Interviewer: What surface does this minibinder cover on its target, a tail assembly chaperone from Xanthomonadaceae?

Target: MNTTAMAKAKRKLRTRDVNLEVRKLVDPDTGEMIGALVPAHQVDQRSLRERKFGTGKLLRATLRQDRNPMFYRKAHVLSGWLADNVEAFTGLSQHDALKKLQELSGIGCEAVEYDLPGIGKLTRTEAESLNFADMDEGRWSELWDGGTGDGGWIGWLRREVFGGLAAESREAVELIIQKPREGA

Starting binder: MSKSILFKVEVLSEDDIKEAAKESPDGDMTFNATVGELKDEDGDEVIVFKLDEETFEKVEKLL

Modelled complex:
Amino acid sequence: MNTTAMAKAKRKLRTRDVNLEVRKLVDPDTGEMIGALVPAHQVDQRSLRERKFGTGKLLRATLRQDRNPMFYRKAHVLSGWLADNVEAFTGLSQHDALKKLQELSGIGCEAVEYDLPGIGKLTRTEAESLNFADMDEGRWSELWDGGTGDGGWIGWLRREVFGGLAAESREAVELIIQKPREGA
Amino acid sequence: MSKSILFKVEVLSEDDIKEAAKESPDGDMTFNATVGELKDEDGDEVIVFKLDEETFEKVEKLL
């Protein structure tokens, strides 16, 4: 049995995420109002009971906001479509097409400095590693359409790419761009 | 806009807990909480994580 794989599996089980709500409640031990994190749903309640937390024990919790998974879905559906339909993106995976979109648009990029021995410093613009699960709505809106529809990746695509598309292709990609909630 | 928060919860040794009061540059917050227990209206046990006032204010500001 691989000890490293076994340890990794144990760590994954211990870090299984739960959804919690932030509430004020009456502490049954003191009778005073306190702030607390409360299971959001019954599945979270049962998950916590299965872990056998000891009452009164201190623990460390890492707060990570439940980001709307649609960010990931929209970003990768869009970049996959680009890879299938736009010459500049042809043949790329969804992941690499997204990185290409970042690089071509300059949106979601960072300046990276390299020290080259005997030459000096070189600065390159490179696609950021995006963590959609931890991305707040403000950051997402900035990347996606700039908050107004004229910016972000969408604004760039409309200016630089969509003019060269057949009408059917442009209509198809505009459906991808709109929020899924509006389509339901 | 969601009112619920996805938490990653770990149980650490007491030595590890003293290092848990740090904020991440990526917006994550690591903090100490005390395990508590409530009864719901059906009498079922509900595990909660009790926060001191300072920690509660920090967590609430993230929402």

Designer: Mostly strands. The binder pairs its backbone with theirs and covers a hydrophobic patch including target Leu20, Leu37, Phe53 and Leu59. All structures and binding effects here are computed, so they may be mistaken.

Interviewer: What comes of swapping binder Ser4 to Glu and Glu10 to Phe?

Designer: The predicted effect is neutral. Both original residues only graze the target. Phe10 now rests against target Thr15 and Thr62, but Glu4 brings a like charge near target Glu21, perhaps offsetting that. The starting binder remains the parent, the design that further swaps build on.

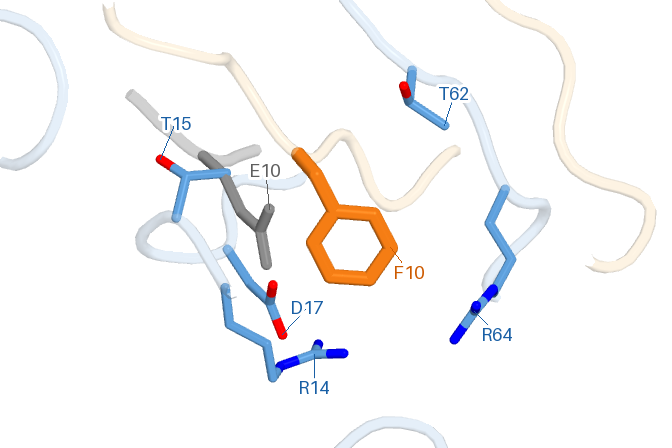
Glu10 to Phe near target Thr15 and Thr62, with the old side chain gray, the new one orange and target residues blue. In every panel, a dashed line is a polar contact in that particular model; the discussion ignores those that don't recur across predictions.

Interviewer: And Phe49 to Ile with Leu62 to Val?

Designer: Again the predicted effect is neutral, so the parent stays. Ile49 keeps the backbone hydrogen bond to target Leu37 and still meets Leu59, but no longer reaches Leu20, Leu48 or Phe53. Val62 adds target Gln65. A smaller hydrophobic residue seems tolerable at 49.

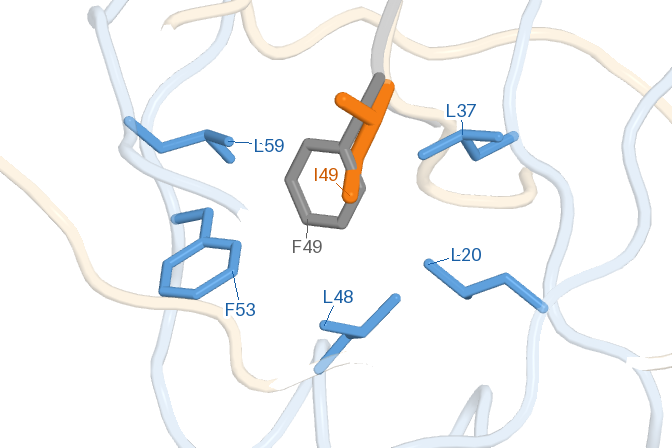
Phe49 to Ile among target Leu20, Leu37, Leu48, Phe53 and Leu59.

Interviewer: What about Phe49 to Tyr with Leu51 to Phe?

Designer: This pair has no clear predicted effect and is dropped. Tyr49 retains the target leucines but loses Phe53, while Phe51 adds target Ala36 to Gly35 and Leu37. Both remain bulky enough to cover much the same surface.

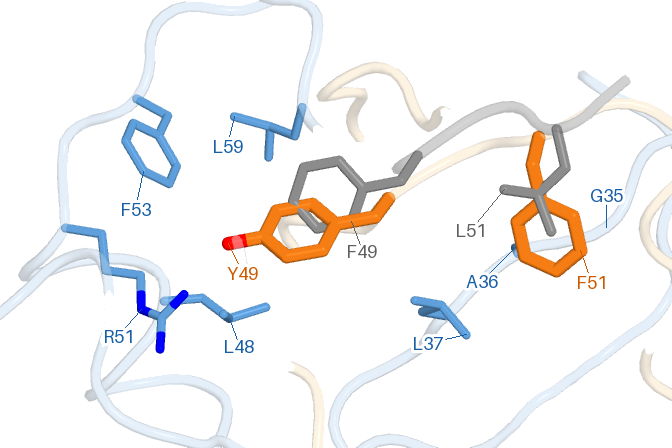
Phe49 to Tyr and Leu51 to Phe near target Gly35, Ala36, Leu37 and Leu48.

Interviewer: How does Met29 to Thr with Val35 to Asn fare?

Designer: The predicted effect is negative, and the parent stands. In the parent, Met29 bonds to the backbone of target Leu63, and Val35 lies against target Phe53 and Leu59. Polar Asn may suit that greasy spot poorly, but the new binder cannot be placed reliably, so this is a guess.

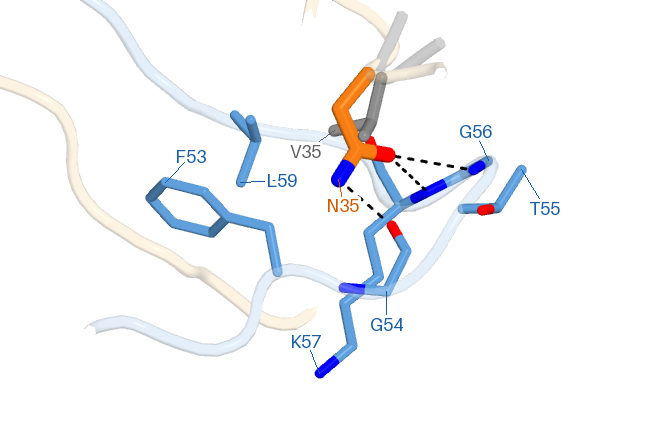
Val35 to Asn beside target Phe53, Gly56 and Leu59.

Interviewer: And Val46 to Ile with Phe56 to Tyr?

Designer: Here the predicted effect is positive, making this the parent. Ile46 touches target Pro39 and Gln45, as Val did, and Tyr56 covers target Val22, Lys24 and Gly35, as Phe did. Slightly larger side chains may fit more snugly, but the unchanged contacts don't explain the gain.

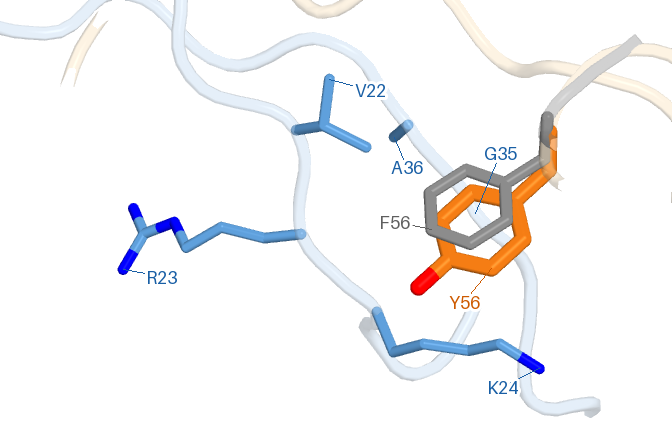
Phe56 to Tyr beside target Val22, Lys24 and Gly35.

Interviewer: What does Lys8 to Glu do alone?

Designer: Its predicted effect is negligible, so Lys stays. Lys8 leans on target Asp17 and Arg64, uncomfortably near the arginine's positive charge. Glu escapes that repulsion but hardly reaches the target, and the two changes may cancel.

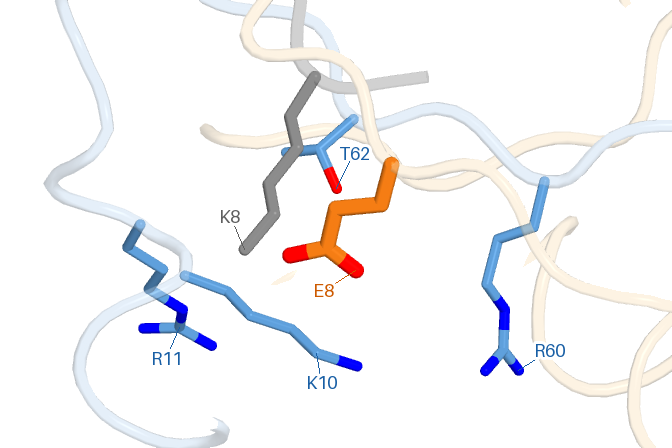
Lys8 to Glu with target Arg60 and Thr62.

Interviewer: What about Val11 to Gln with Glu45 to Asp?

Designer: The predicted effect comes out neutral, and neither is kept. Gln11 holds Val's contact with target Phe53, adds Lys57 and hydrogen-bonds to the Gly54 backbone. Meanwhile, Asp45 loses the backbone hydrogen bond that Glu made to target Arg49.

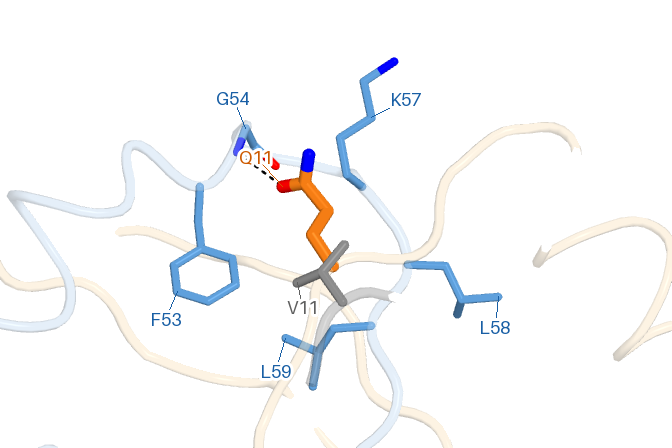
Val11 to Gln near target Phe53, Gly54 and Lys57.

Interviewer: And Val11 to Gln with Met29 to Tyr?

Designer: This pairing has a positive predicted effect and becomes the parent. Gln11 makes the same new contacts, with binder Leu12 again bonding to the backbone of target Leu58. Tyr29 simply preserves Met's backbone bond to target Leu63. Since Gln11 also appears in a neutral design, neither swap can claim the gain alone.

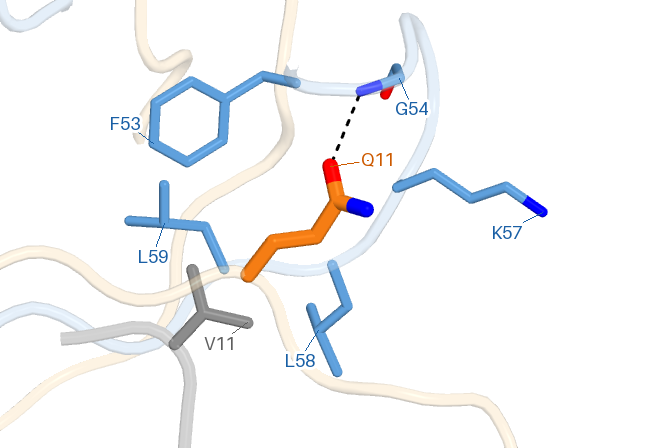
Val11 to Gln with target Phe53, Gly54, Lys57 and Leu58.

Interviewer: What happens with Val9 to Glu and Tyr56 to Asp?

Designer: The predicted effect is negative, so both are discarded. Val9 nestles against target Val18, Leu59 and Ala61, whereas Glu makes little contact. Asp56 forms a salt bridge with target Lys24 but gives up Val22. The ion pair probably cannot repay the lost hydrophobic contact.

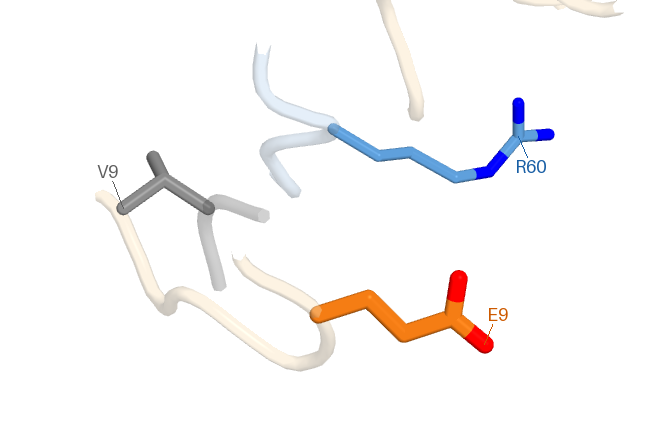
Val9 to Glu near target Arg60.

Interviewer: And Ile5 to Gly?

Designer: That single swap has a positive predicted effect, and Gly5 joins the parent. It loses Ile's contact with target Leu63 but keeps the backbone bond to Leu20. New backbone bonds appear nearby, from binder Lys3 to target Val22 and binder Leu6 to target Arg64. Removing the side chain may let this strand settle closer.

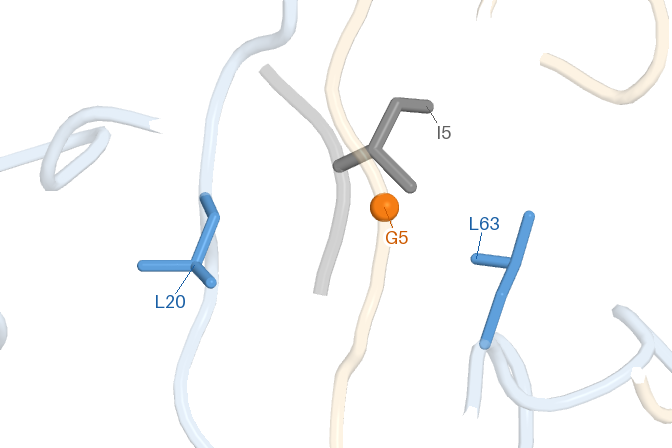
Ile5 to Gly beside target Leu20 and Leu63.

Interviewer: How about Leu6 to Arg with Thr34 to Gln?

Designer: Together their predicted effect is negative, leaving the parent in place. Arg6 gains salt bridges with target Asp17 and Asp66, but loses Val18 and sits near positively charged Arg64. Gln34 adds a hydrogen bond to the target Gly56 backbone. Repulsion and lost packing could outweigh these polar gains.

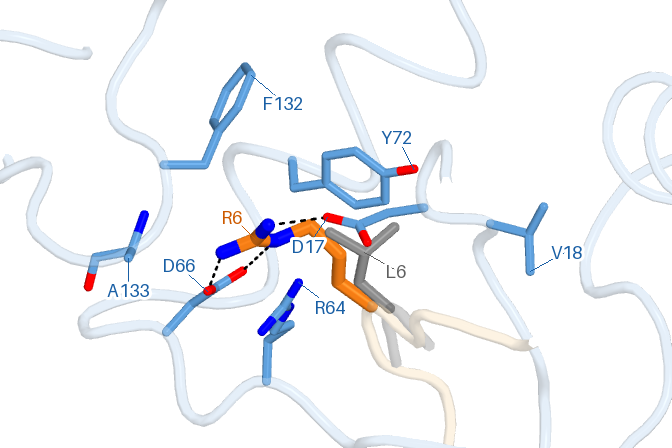
Leu6 to Arg among target Asp17, Val18, Arg64 and Asp66.

Interviewer: What does Ala33 to Trp do?

Designer: The predicted effect is strongly negative, and Ala stays. Ala33 tucks against target Leu59 and bonds to its backbone, while Trp holds no lasting contact. Binder Glu19 and Ala20 also lose their bonds to target Arg60. There is probably no room for a large ring where these strands pair.

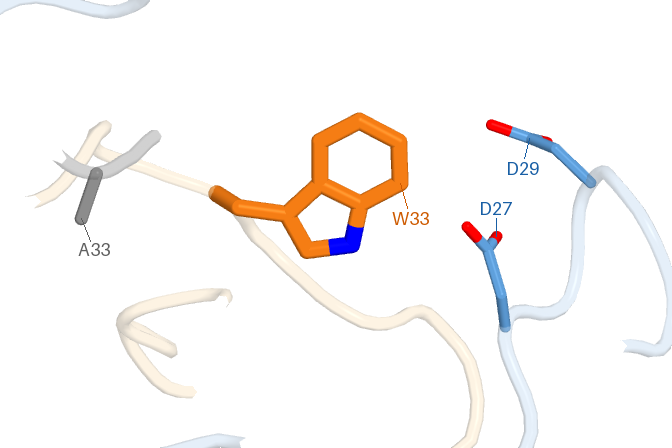
Ala33 to Trp with target Asp27 and Asp29.

Interviewer: And Phe31 to Leu with Phe49 to His?

Designer: A negative predicted effect rules this pair out. Both keep their backbone bonds, but Leu31 stops packing against target Leu37, and His49 against Leu20, Leu37 and Phe53. Since Ile49 is tolerated with fewer contacts, His's polarity or the shared loss at Leu37 may matter more than size.

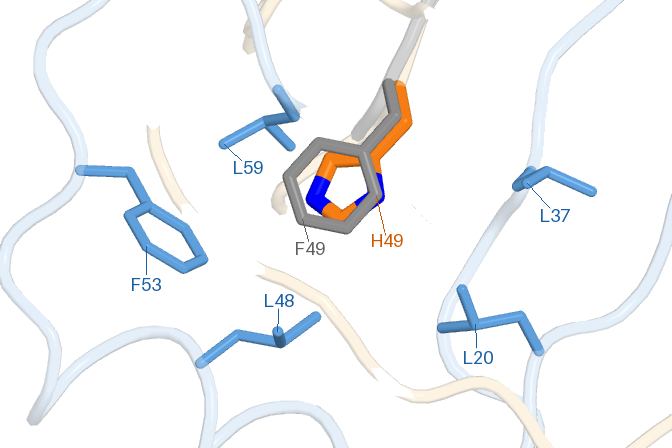
Phe49 to His among target Leu20, Leu37, Leu48, Phe53 and Leu59.

Interviewer: What about Gly27 to Asp with Ala33 to Asp?

Designer: The predicted effect is negative by a wide margin, so the parent holds. Position 27 only skims the target either way. Asp33 loses both the packing and the backbone bond with target Leu59, and binder Glu19 again lets go of target Arg60. Given the Trp result, I suspect position 33, though this pair doesn't isolate it.

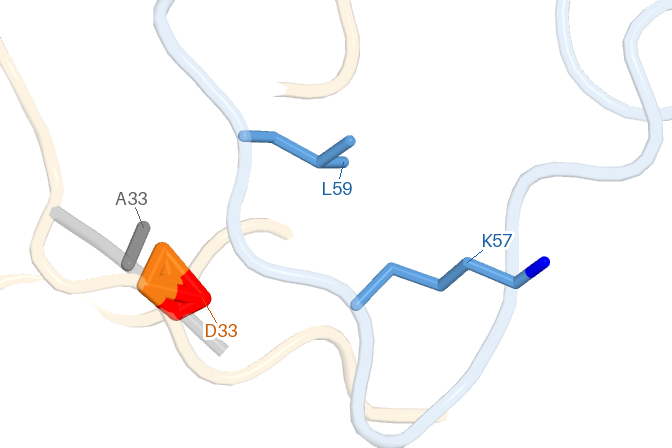
Ala33 to Asp near target Lys57 and Leu59.

Interviewer: And Gln11 back to Val, with Leu51 to Val?

Designer: These carry a negative predicted effect and are not kept. Val11 still meets target Phe53 and Lys57, but its side chain cannot hydrogen-bond to Gly54. The shorter Val51 stays on target Gly35 while losing Ala36 and Leu37. Either loss could be responsible.

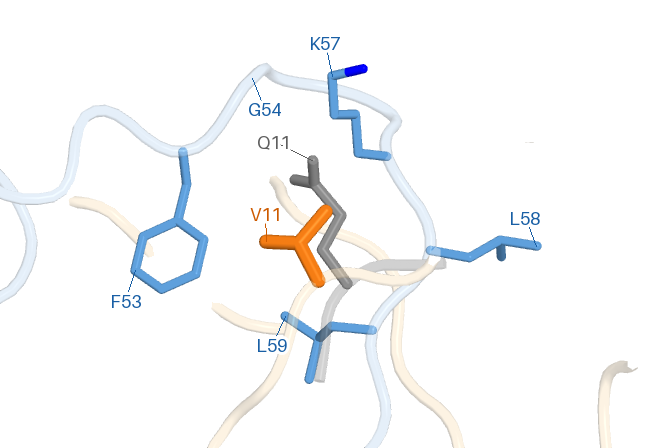
Gln11 to Val near target Phe53, Gly54 and Lys57.

Interviewer: How does Met1 to Ile with Ile47 to Asn turn out?

Designer: Neutral is the predicted effect, with no change of parent. Neither residue at position 1 settles on the target, and Asn47 touches target Leu48 just as Ile does. That contact apparently tolerates a polar side chain.

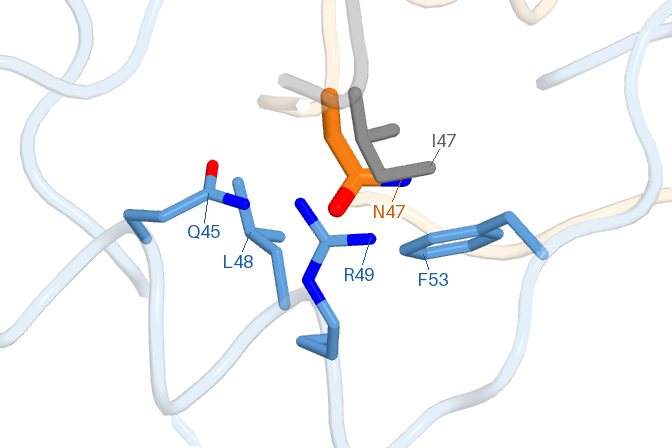
Ile47 to Asn near target Gln45, Leu48 and Arg49.

Interviewer: And Glu45 to Phe?

Designer: The predicted effect is flat, so Glu remains. The residue's backbone hydrogen bond shifts from target Gln45 to Arg49, and the ring finds no packing partner. The side chain seems to matter little here.

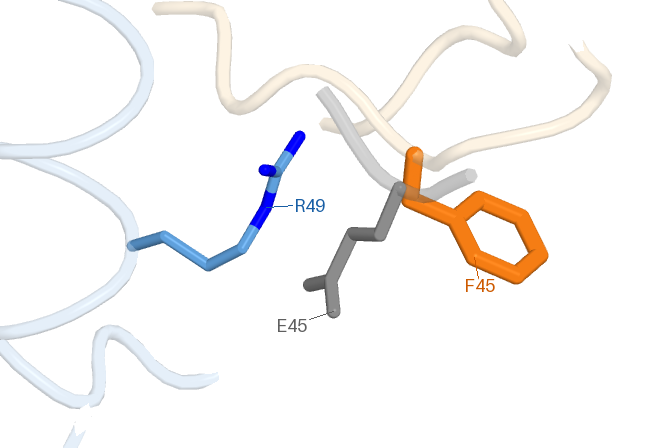
Glu45 to Phe beside target Arg49.

Interviewer: Which design is best overall?

Designer: The parent carrying Ile5 to Gly, Val11 to Gln, Met29 to Tyr, Val46 to Ile and Phe56 to Tyr. Against the start, the predicted effect is strongly positive, and the interface is modelled with confidence.

Final binder: MSKSGLFKVEQLSEDDIKEAAKESPDGDYTFNATVGELKDEDGDEIIVFKLDEETYEKVEKLL

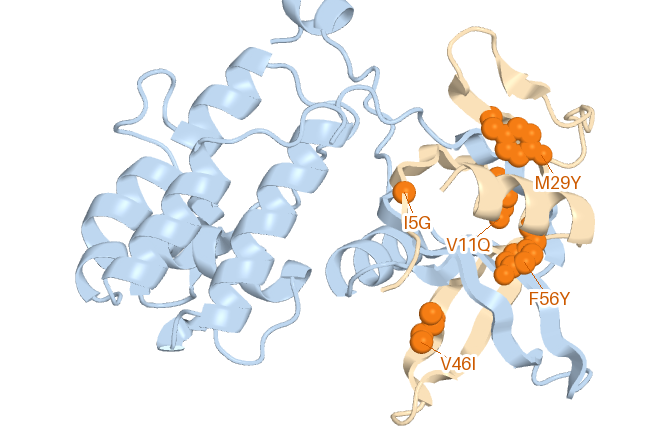
The whole final complex, with the target pale blue, the binder pale orange and side chains that differ from the start as orange spheres.

Interviewer: So what does this target want from a binder?

Designer: The predictions favor close backbone pairing, through binder residues 3 to 12, 29 to 35, 49 and 51. Single swaps support Gly over Ile at 5 and a small Ala at 33.

The remaining guidance is inferred from contacts and paired swaps. Binder Phe7, Val9, Phe31, Val35 and Phe49 cover the hydrophobic patch, with Ile or Tyr tolerated at 49. Leu or Phe suits 51, and an aromatic ring suits 56, over target Val22. At the rim, binder Gln11 reaches the target Gly54 backbone, while binder Glu19, Asp26 and Asp28 meet target Arg60, Arg64 and Arg67.

The predictions disfavor bulk or charge at 33, polar residues on the hydrophobic patch, shortening 51, and trading hydrophobic contact for salt bridges.